# A nanobody against a Burkholderiaceae thioesterase domain

A site that mixes hydrophobic side chains, exposed backbone and charged residues asks a binder to bury the first while satisfying the other two. That was the problem posed by this thioesterase domain-containing protein from Burkholderiaceae. Every structure and binding outcome described here was computed, and none was measured.

Target sequence: MYRMNEPVSRPAPPDAVDDTPPDGFVRMATNGGFTAQLGTLYWHAERRAVGIRLGACHLNHLSIPHGGLLATLADTAIGIVLNRESGAKQQSVTAHLSLDYLNTARAGDWIEAQVDVDKMGARLHFATCRLMSGERCLLKANATFAVVRPR

Starting nanobody: DVQLVESGGGLVQPGGSLRLSCAASGRTSRIIAMGWFRQAPGKEREFVVAIELVGYTYDAVSLEGRFTISRDNAKNTVYLQINSLRPEDTAVYYCASATEYSLKNYNRPEDMDYWGQGTLVTVSS

Predicted complex (target, then binder):
Amino acid sequence: MYRMNEPVSRPAPPDAVDDTPPDGFVRMATNGGFTAQLGTLYWHAERRAVGIRLGACHLNHLSIPHGGLLATLADTAIGIVLNRESGAKQQSVTAHLSLDYLNTARAGDWIEAQVDVDKMGARLHFATCRLMSGERCLLKANATFAVVRPR
Amino acid sequence: DVQLVESGGGLVQPGGSLRLSCAASGRTSRIIAMGWFRQAPGKEREFVVAIELVGYTYDAVSLEGRFTISRDNAKNTVYLQINSLRPEDTAVYYCASATEYSLKNYNRPEDMDYWGQGTLVTVSS
Repeated sequence: MYRMNEPVSRPAPPDAVDDTPPDGFVRMATNGGFTAQLGTLYWHAERRAVGIRLGACHLNHLSIPHGGLLATLADTAIGIVLNRESGAKQQSVTAHLSLDYLNTARAGDWIEAQVDVDKMGARLHFATCRLMSGERCLLKANATFAVVRPR
Repeated sequence: DVQLVESGGGLVQPGGSLRLSCAASGRTSRIIAMGWFRQAPGKEREFVVAIELVGYTYDAVSLEGRFTISRDNAKNTVYLQINSLRPEDTAVYYCASATEYSLKNYNRPEDMDYWGQGTLVTVSS
């Protein structure tokens, strides 16, 4: 039985040369959950960007990035930027996410989800995100996030 | 003001593990993130890991995921778990906190507002 899209199963130690992000990125870790299923993510605060090295586990049956994977990256990046813009004191959830898929990518490509915060209102936050590989824009996102009441 | 006190440093063998603690006191309600930095002899202070009050954790790419941060909210304490220790991990480890609102690079020493006095970790060669 052949399994092409299985995440790193066991023998793959990190390959530091192939997995090195551009300068300024740090590794970003979670306590598991859905975001952890994306693999290693990287964060660049000054650029407001989340990065990922595209691997085989991110591809669909046409060997291009799964549209849902790209959507998840954009949604995650927007959420991180909004959280940090609030000083890590305010939580919000996705209320709307629209996506235009513009170009494709291949395994091995470095992808950056670059976020612009358009407005942070009392109840709603508005942001855009572009997924870039080099100069190619793979995806353009517009999002609305709803502020969650603390309690 | 915020006071940070590190503990748990010492001498360890290569390949071993160590857990550092940093207890925060004072005006801790203003803390938005805490982290660990280290300074080896003759080197600049460098980022190790950070944790946001609500949000994600971050670690230095060069450390290959061997350093994990966790937090005990009830005690205003963060921990640094260091695994697979190597001689080049020998350094003074500093706890730091950020208390301002804005997009800060918690991975740069100049972006942190308060610092502990540090705890020495020595990995025998």

Numbering is sequential along each chain, with no antibody scheme. At the start, the binder's CDR2 paired with the backbone of target R27 and A29 and covered target V26, M28 and W43. CDR3 reached the charged helical rim around target E46, R84 and E85. Each round made substitutions in the baseline, the best binder up to that point, and was compared with it.

## The helical rim and the hydrophobic patch

Round 1 made L103Q in CDR3, where leucine had rested against target R48, R84 and E85. The predicted outcome was essentially no change in affinity, and the baseline stood. Glutamine found no lasting partner, which suggested that leucine's contacts with this charged rim had contributed little.

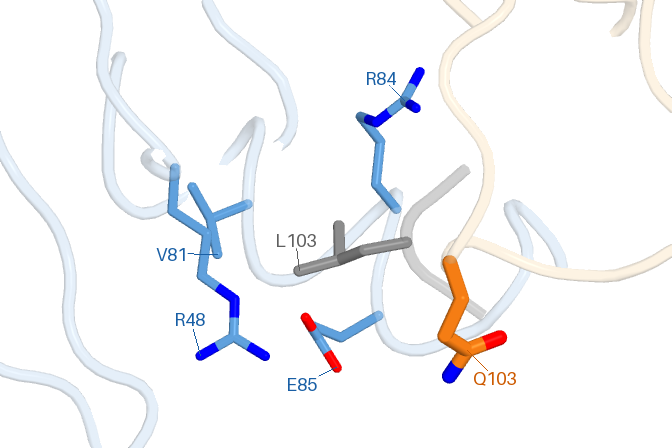
L103Q beside target R48, R84 and E85, with the old side chain gray, the new one orange and target residues blue, as in all close-ups. In every panel, a dashed line is a polar contact in that particular model; the text counts only contacts that most of the models share.

Round 2 made Y58H in CDR2, where tyrosine had covered target V26, M28 and W43. The complex was predicted to form about as readily, so tyrosine stayed. Histidine reached the same residues, although binder F47 and V61 lost touch with target V26. A smaller ring apparently sufficed on this patch.

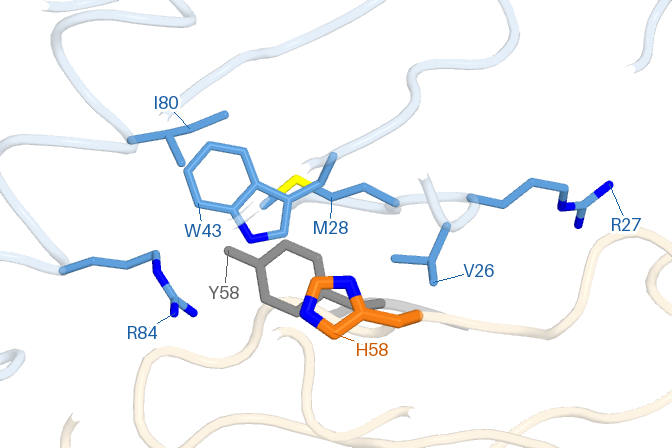
Y58H with target V26, M28 and W43.

## CDR1 and the CDR2 backbone

Round 3 made R30Q at a CDR1 position with no stable contact to the target. With glutamine in place, predicted affinity held, and the baseline was unchanged. The new residue also stayed clear of the target, so its charge probably mattered little.

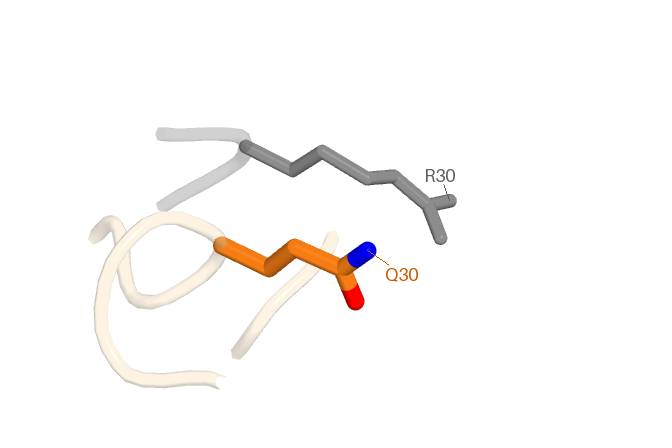
R30Q, with no target residue close enough to draw.

Round 4 combined S29F in CDR1 with T57L in CDR2. The serine had made no regular contact, while the threonine had shared a backbone hydrogen bond with target A29. The predicted effect on binding was a reduction, and both were dropped. The complex could no longer be modelled with confidence. Losing a β-branched residue may have weakened the strand pairing, but the phenylalanine could equally have been responsible.

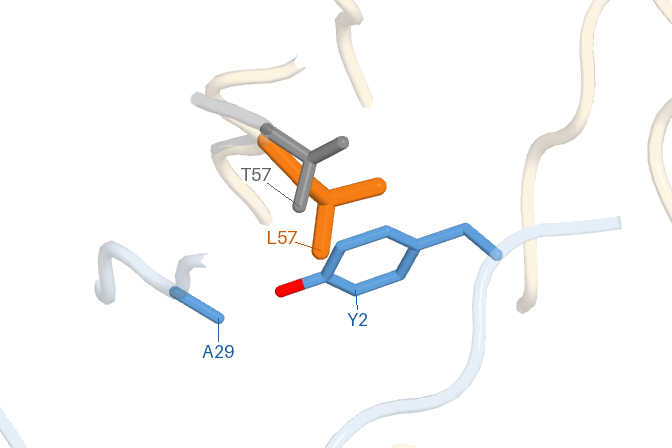
T57L near target Y2 and A29.

Round 5 made G55A in CDR2, where glycine had no persistent target contact. The prediction was a loss of affinity, so glycine stayed. No reliable binding geometry emerged. The loop may have needed a backbone conformation that glycine adopts easily, or had no room for a methyl group.

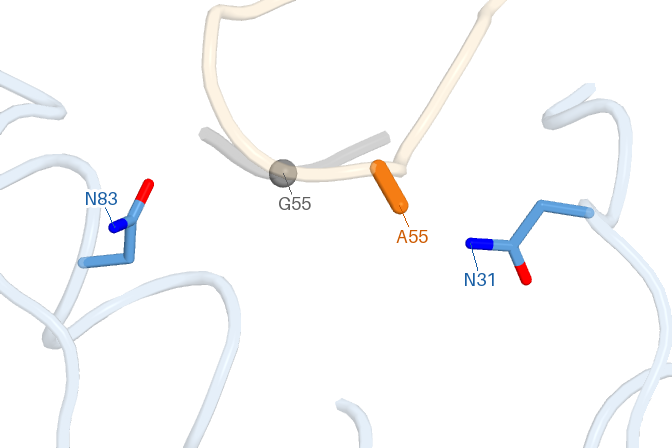
G55A near target N31 and N83.

## The surface around target W43 and R84

Round 6 paired S102H with L103R in CDR3. The serine had only grazed target R84, and the leucine had lain against target R48, R84 and E85. The complex was expected to form about as readily, and neither was kept. Histidine still only brushed R84. The new arginine made a backbone hydrogen bond with target E46 and a salt bridge with E85, but sat near the positive R48, which may have cancelled the benefit.

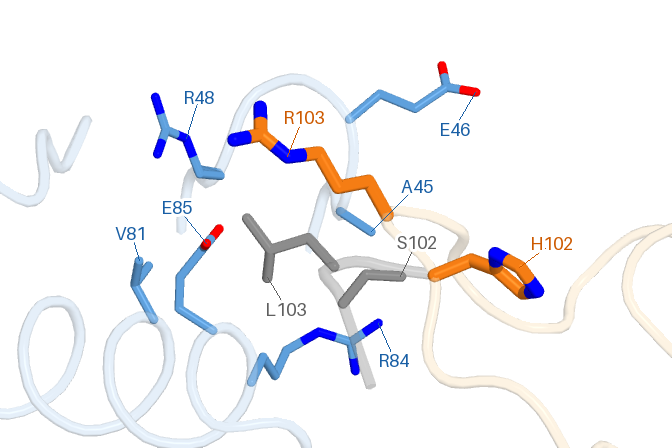
S102H and L103R with target E46, R48, R84 and E85.

Round 7 combined Y56L in CDR2 with L103I in CDR3. The tyrosine had touched target M28, T30 and I80, and the leucine target R48, R84 and E85. Predicted affinity rose sharply, and the pair entered the baseline. Binder L56 settled against target W43 and I80, while I103 touched target E85 and formed a backbone hydrogen bond to R84. Binder N105 also gained a hydrogen bond to target W43. A more compact residue at 56 may have let both loops seat better, though neither substitution was tested alone.

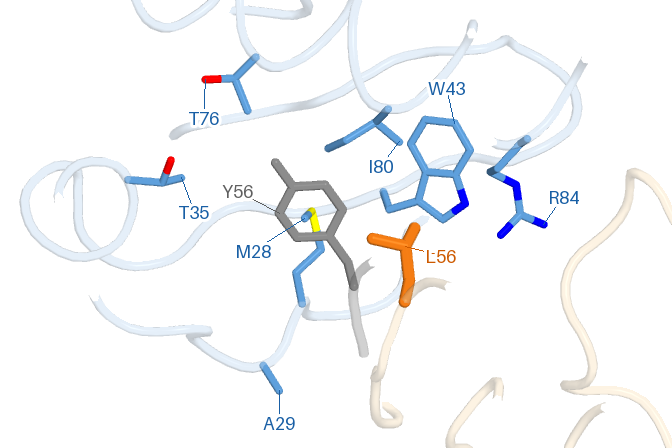
Y56L among target M28, W43, I80 and R84.

Round 8 made L56M, replacing the leucine that sat against target W43 and I80. The predicted effect was a large reduction in binding, and leucine was retained. Methionine kept those contacts and added target M28, while binder Y58 gained a hydrogen bond to target R84, so the contacts did not explain the result. Leucine's branched, less flexible shape may simply have fitted better.

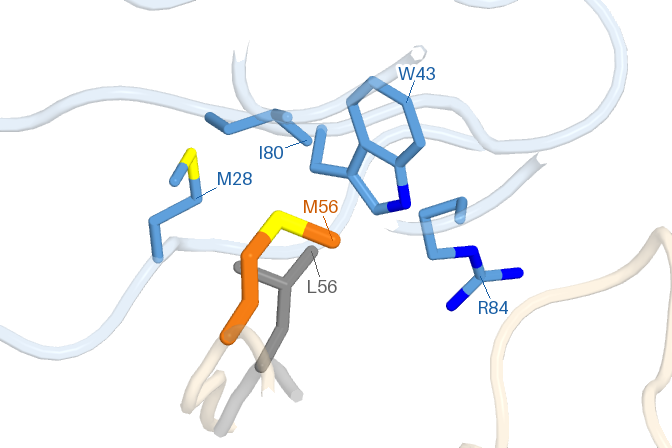
L56M with target M28, W43, I80 and R84.

## The strand edge at target R27

Round 9 combined V54A and D59S in CDR2. The valine had touched target A88. The aspartate had lain along target R27, making both a backbone hydrogen bond and a salt bridge. The predicted outcome was a loss of affinity, and the baseline stood. Alanine only skimmed target N31 and N83, serine kept just the backbone bond, and binder L56 lost target W43. Both new side chains covered less surface, and either could have caused the decline.

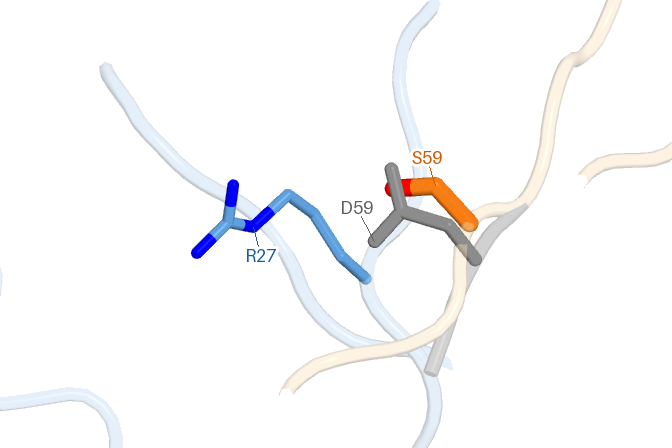
D59S beside target R27.

Round 10 made D59Y, changing on its own the aspartate that paired with target R27 through backbone and charge. The complex was predicted to form more readily, and Y59 joined the baseline. Tyrosine preserved the backbone bond and lay across both target R27 and A29. Covering that surface with a ring was apparently worth more than the salt bridge, which would have had to compete with water.

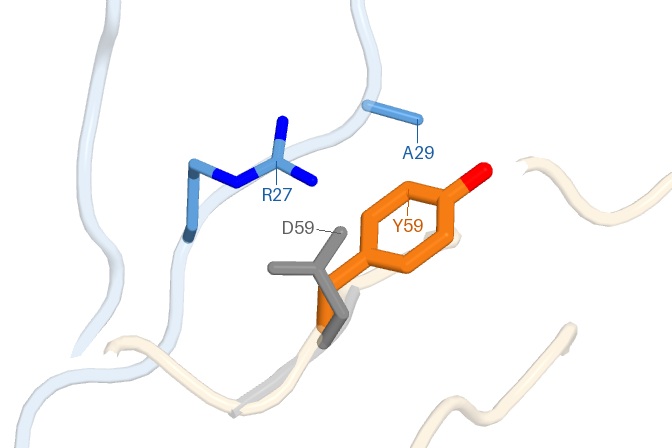
D59Y with target R27 and A29.

## CDR3 at target E46

Round 11 made I103N. In the current baseline, the isoleucine was only just reaching target A45 and R84. With asparagine there, predicted affinity rose, and the substitution was carried forward. N103 formed a backbone hydrogen bond with target E46, and binder N105 gained one to the backbone of target W43. Arginine had made the same E46 bond without a net gain, and glutamine had been neutral, so a short polar residue may have been what suited this loop.

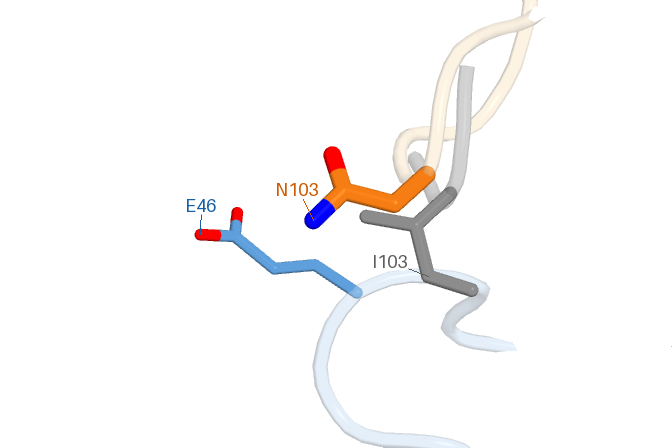
I103N beside target E46, with the old binder laid onto the new pose.

## The two sides of target V26

Round 12 combined Y58E and Y59N in CDR2. Binder Y58 had covered target V26 and W43, while Y59 had covered target R27 and A29 and bonded to the R27 backbone. The predicted effect was a severe reduction in binding, and both tyrosines stayed. The variant had no dependable docked structure. Removing both rings and bringing an acid to a hydrophobic patch were plausible causes that this round could not separate.

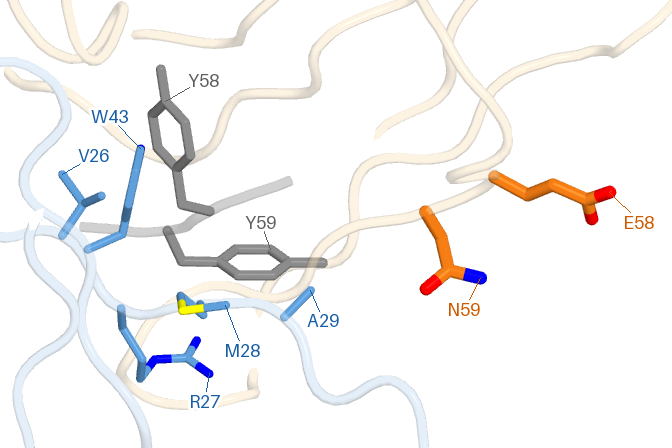
Y58E and Y59N, laid onto the earlier design's pose, with target V26, R27, A29 and W43.

Round 13 made N105W in CDR3. The asparagine had hydrogen-bonded to the backbone of target G24, W43 and A45, made a further bond to W43, and touched target V26 and A45. The prediction was a large loss of affinity, so asparagine stayed. The binder could not be placed with confidence. Tryptophan was probably too bulky here and unable to reproduce the small amide's hydrogen bonds.

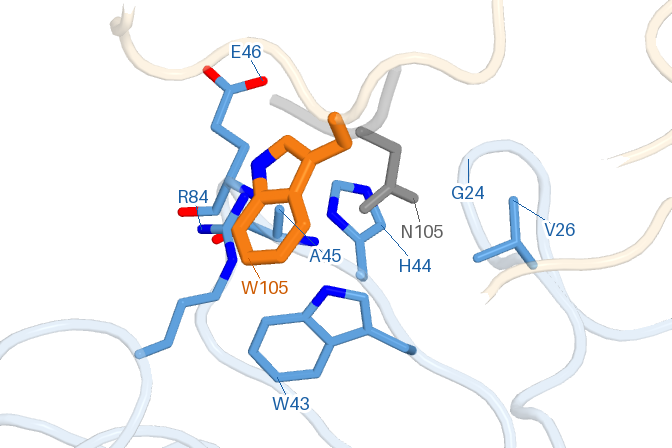
N105W, laid onto the earlier design's pose, with target G24, V26, W43 and A45.

## CDR2 and its surroundings

Round 14 made Y59K, replacing the tyrosine that spanned target R27 and A29 and paired with the R27 backbone. The complex was predicted to form far less readily, and the baseline was unchanged. No trustworthy arrangement was found. Lysine removed the ring and would have put a positive charge beside R27, a likely repulsion that neither aspartate nor tyrosine had faced.

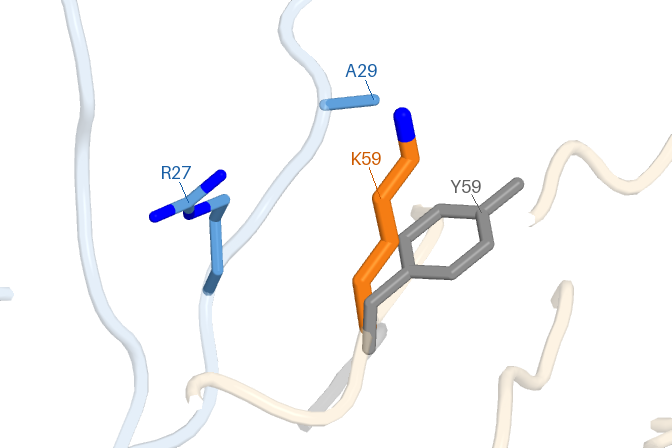
Y59K with target R27 and A29.

Round 15 made L53R at a CDR2 position with no sustained target contact. Predicted affinity rose, and R53 entered the baseline. Arginine made no lasting contact either. However, binder V54 gained a backbone hydrogen bond to target N83 and a contact with R84, and binder S102 gained a backbone hydrogen bond to target R84. The benefit was probably indirect, through the positioning of the loops.

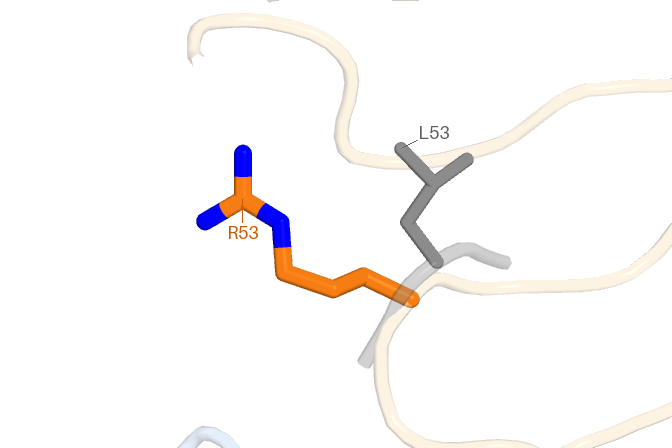
L53R, with no target residue close enough to draw.

## Aromatic residues at the rim and the patch

Round 16 made Y101F in CDR3, where tyrosine had only glancing contact with target R84 and E85. The predicted effect on binding was neutral, and tyrosine stayed. Phenylalanine leaned against R84, but neither that contact nor the missing hydroxyl seemed to matter much.

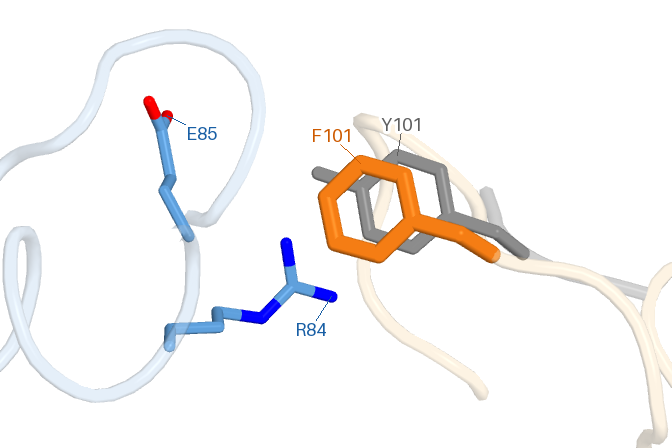
Y101F beside target R84 and E85.

Round 17 made Y58D in CDR2, replacing the ring over target V26 and W43. The predicted outcome was a steep loss of affinity, and the substitution was discarded. No credible complex was obtained. Since histidine had been tolerated and both variants with an acid here had fared poorly, the patch probably needed a ring and penalized a buried charge.

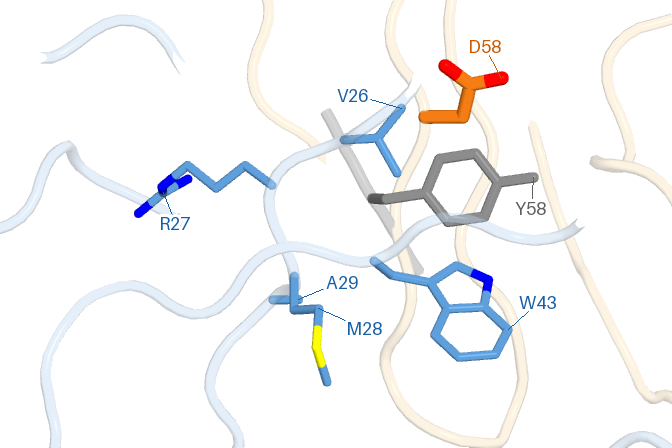
Y58D with target V26, M28 and W43.

## The interface as a whole

The best design came from round 15 and carried L53R, Y56L, D59Y and L103N relative to the start. Its interface was modelled with confidence, and its predicted binding was far better than that of the starting nanobody.

Final sequence: DVQLVESGGGLVQPGGSLRLSCAASGRTSRIIAMGWFRQAPGKEREFVVAIERVGLTYYAVSLEGRFTISRDNAKNTVYLQINSLRPEDTAVYYCASATEYSNKNYNRPEDMDYWGQGTLVTVSS

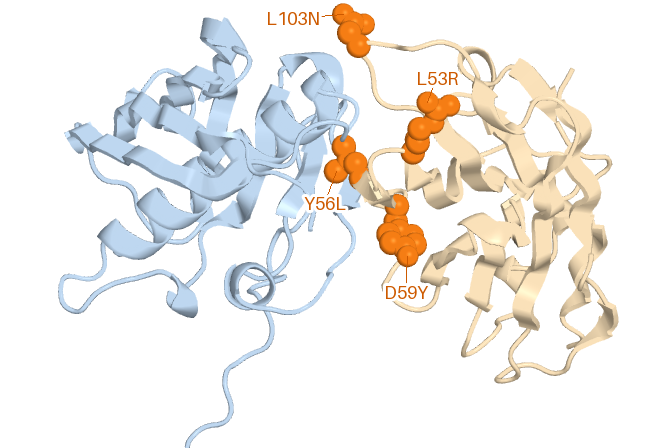
The final complex, with the target pale blue, the binder pale orange and the side chains that differ from the start as orange spheres.

The predictions favored a CDR2 that paired with the backbone of target R27 and A29 through binder positions 59 and 57. They favored leucine at binder 56 against target W43, a ring at 58 over target V26 and W43, and tyrosine at 59 across target R27 and A29. In CDR3, they favored small amides, with N105 bonding to target G24, W43 and A45, and N103 pairing with the backbone of target E46.

Glycine at binder 55 and arginine at 53 were preferred despite making no steady contact. Binder E52 still formed its salt bridge to target R84 and V61 still touched target P21, V26 and Y42, but neither was varied. Binder positions 30 and 101 tolerated the changes tried.

The predictions argued against an acid at binder 58, lysine at 59, methionine at 56, alanine at 55 and tryptophan at 105. Overall, they favored close-fitting side chains and satisfied backbone groups over additional salt bridges.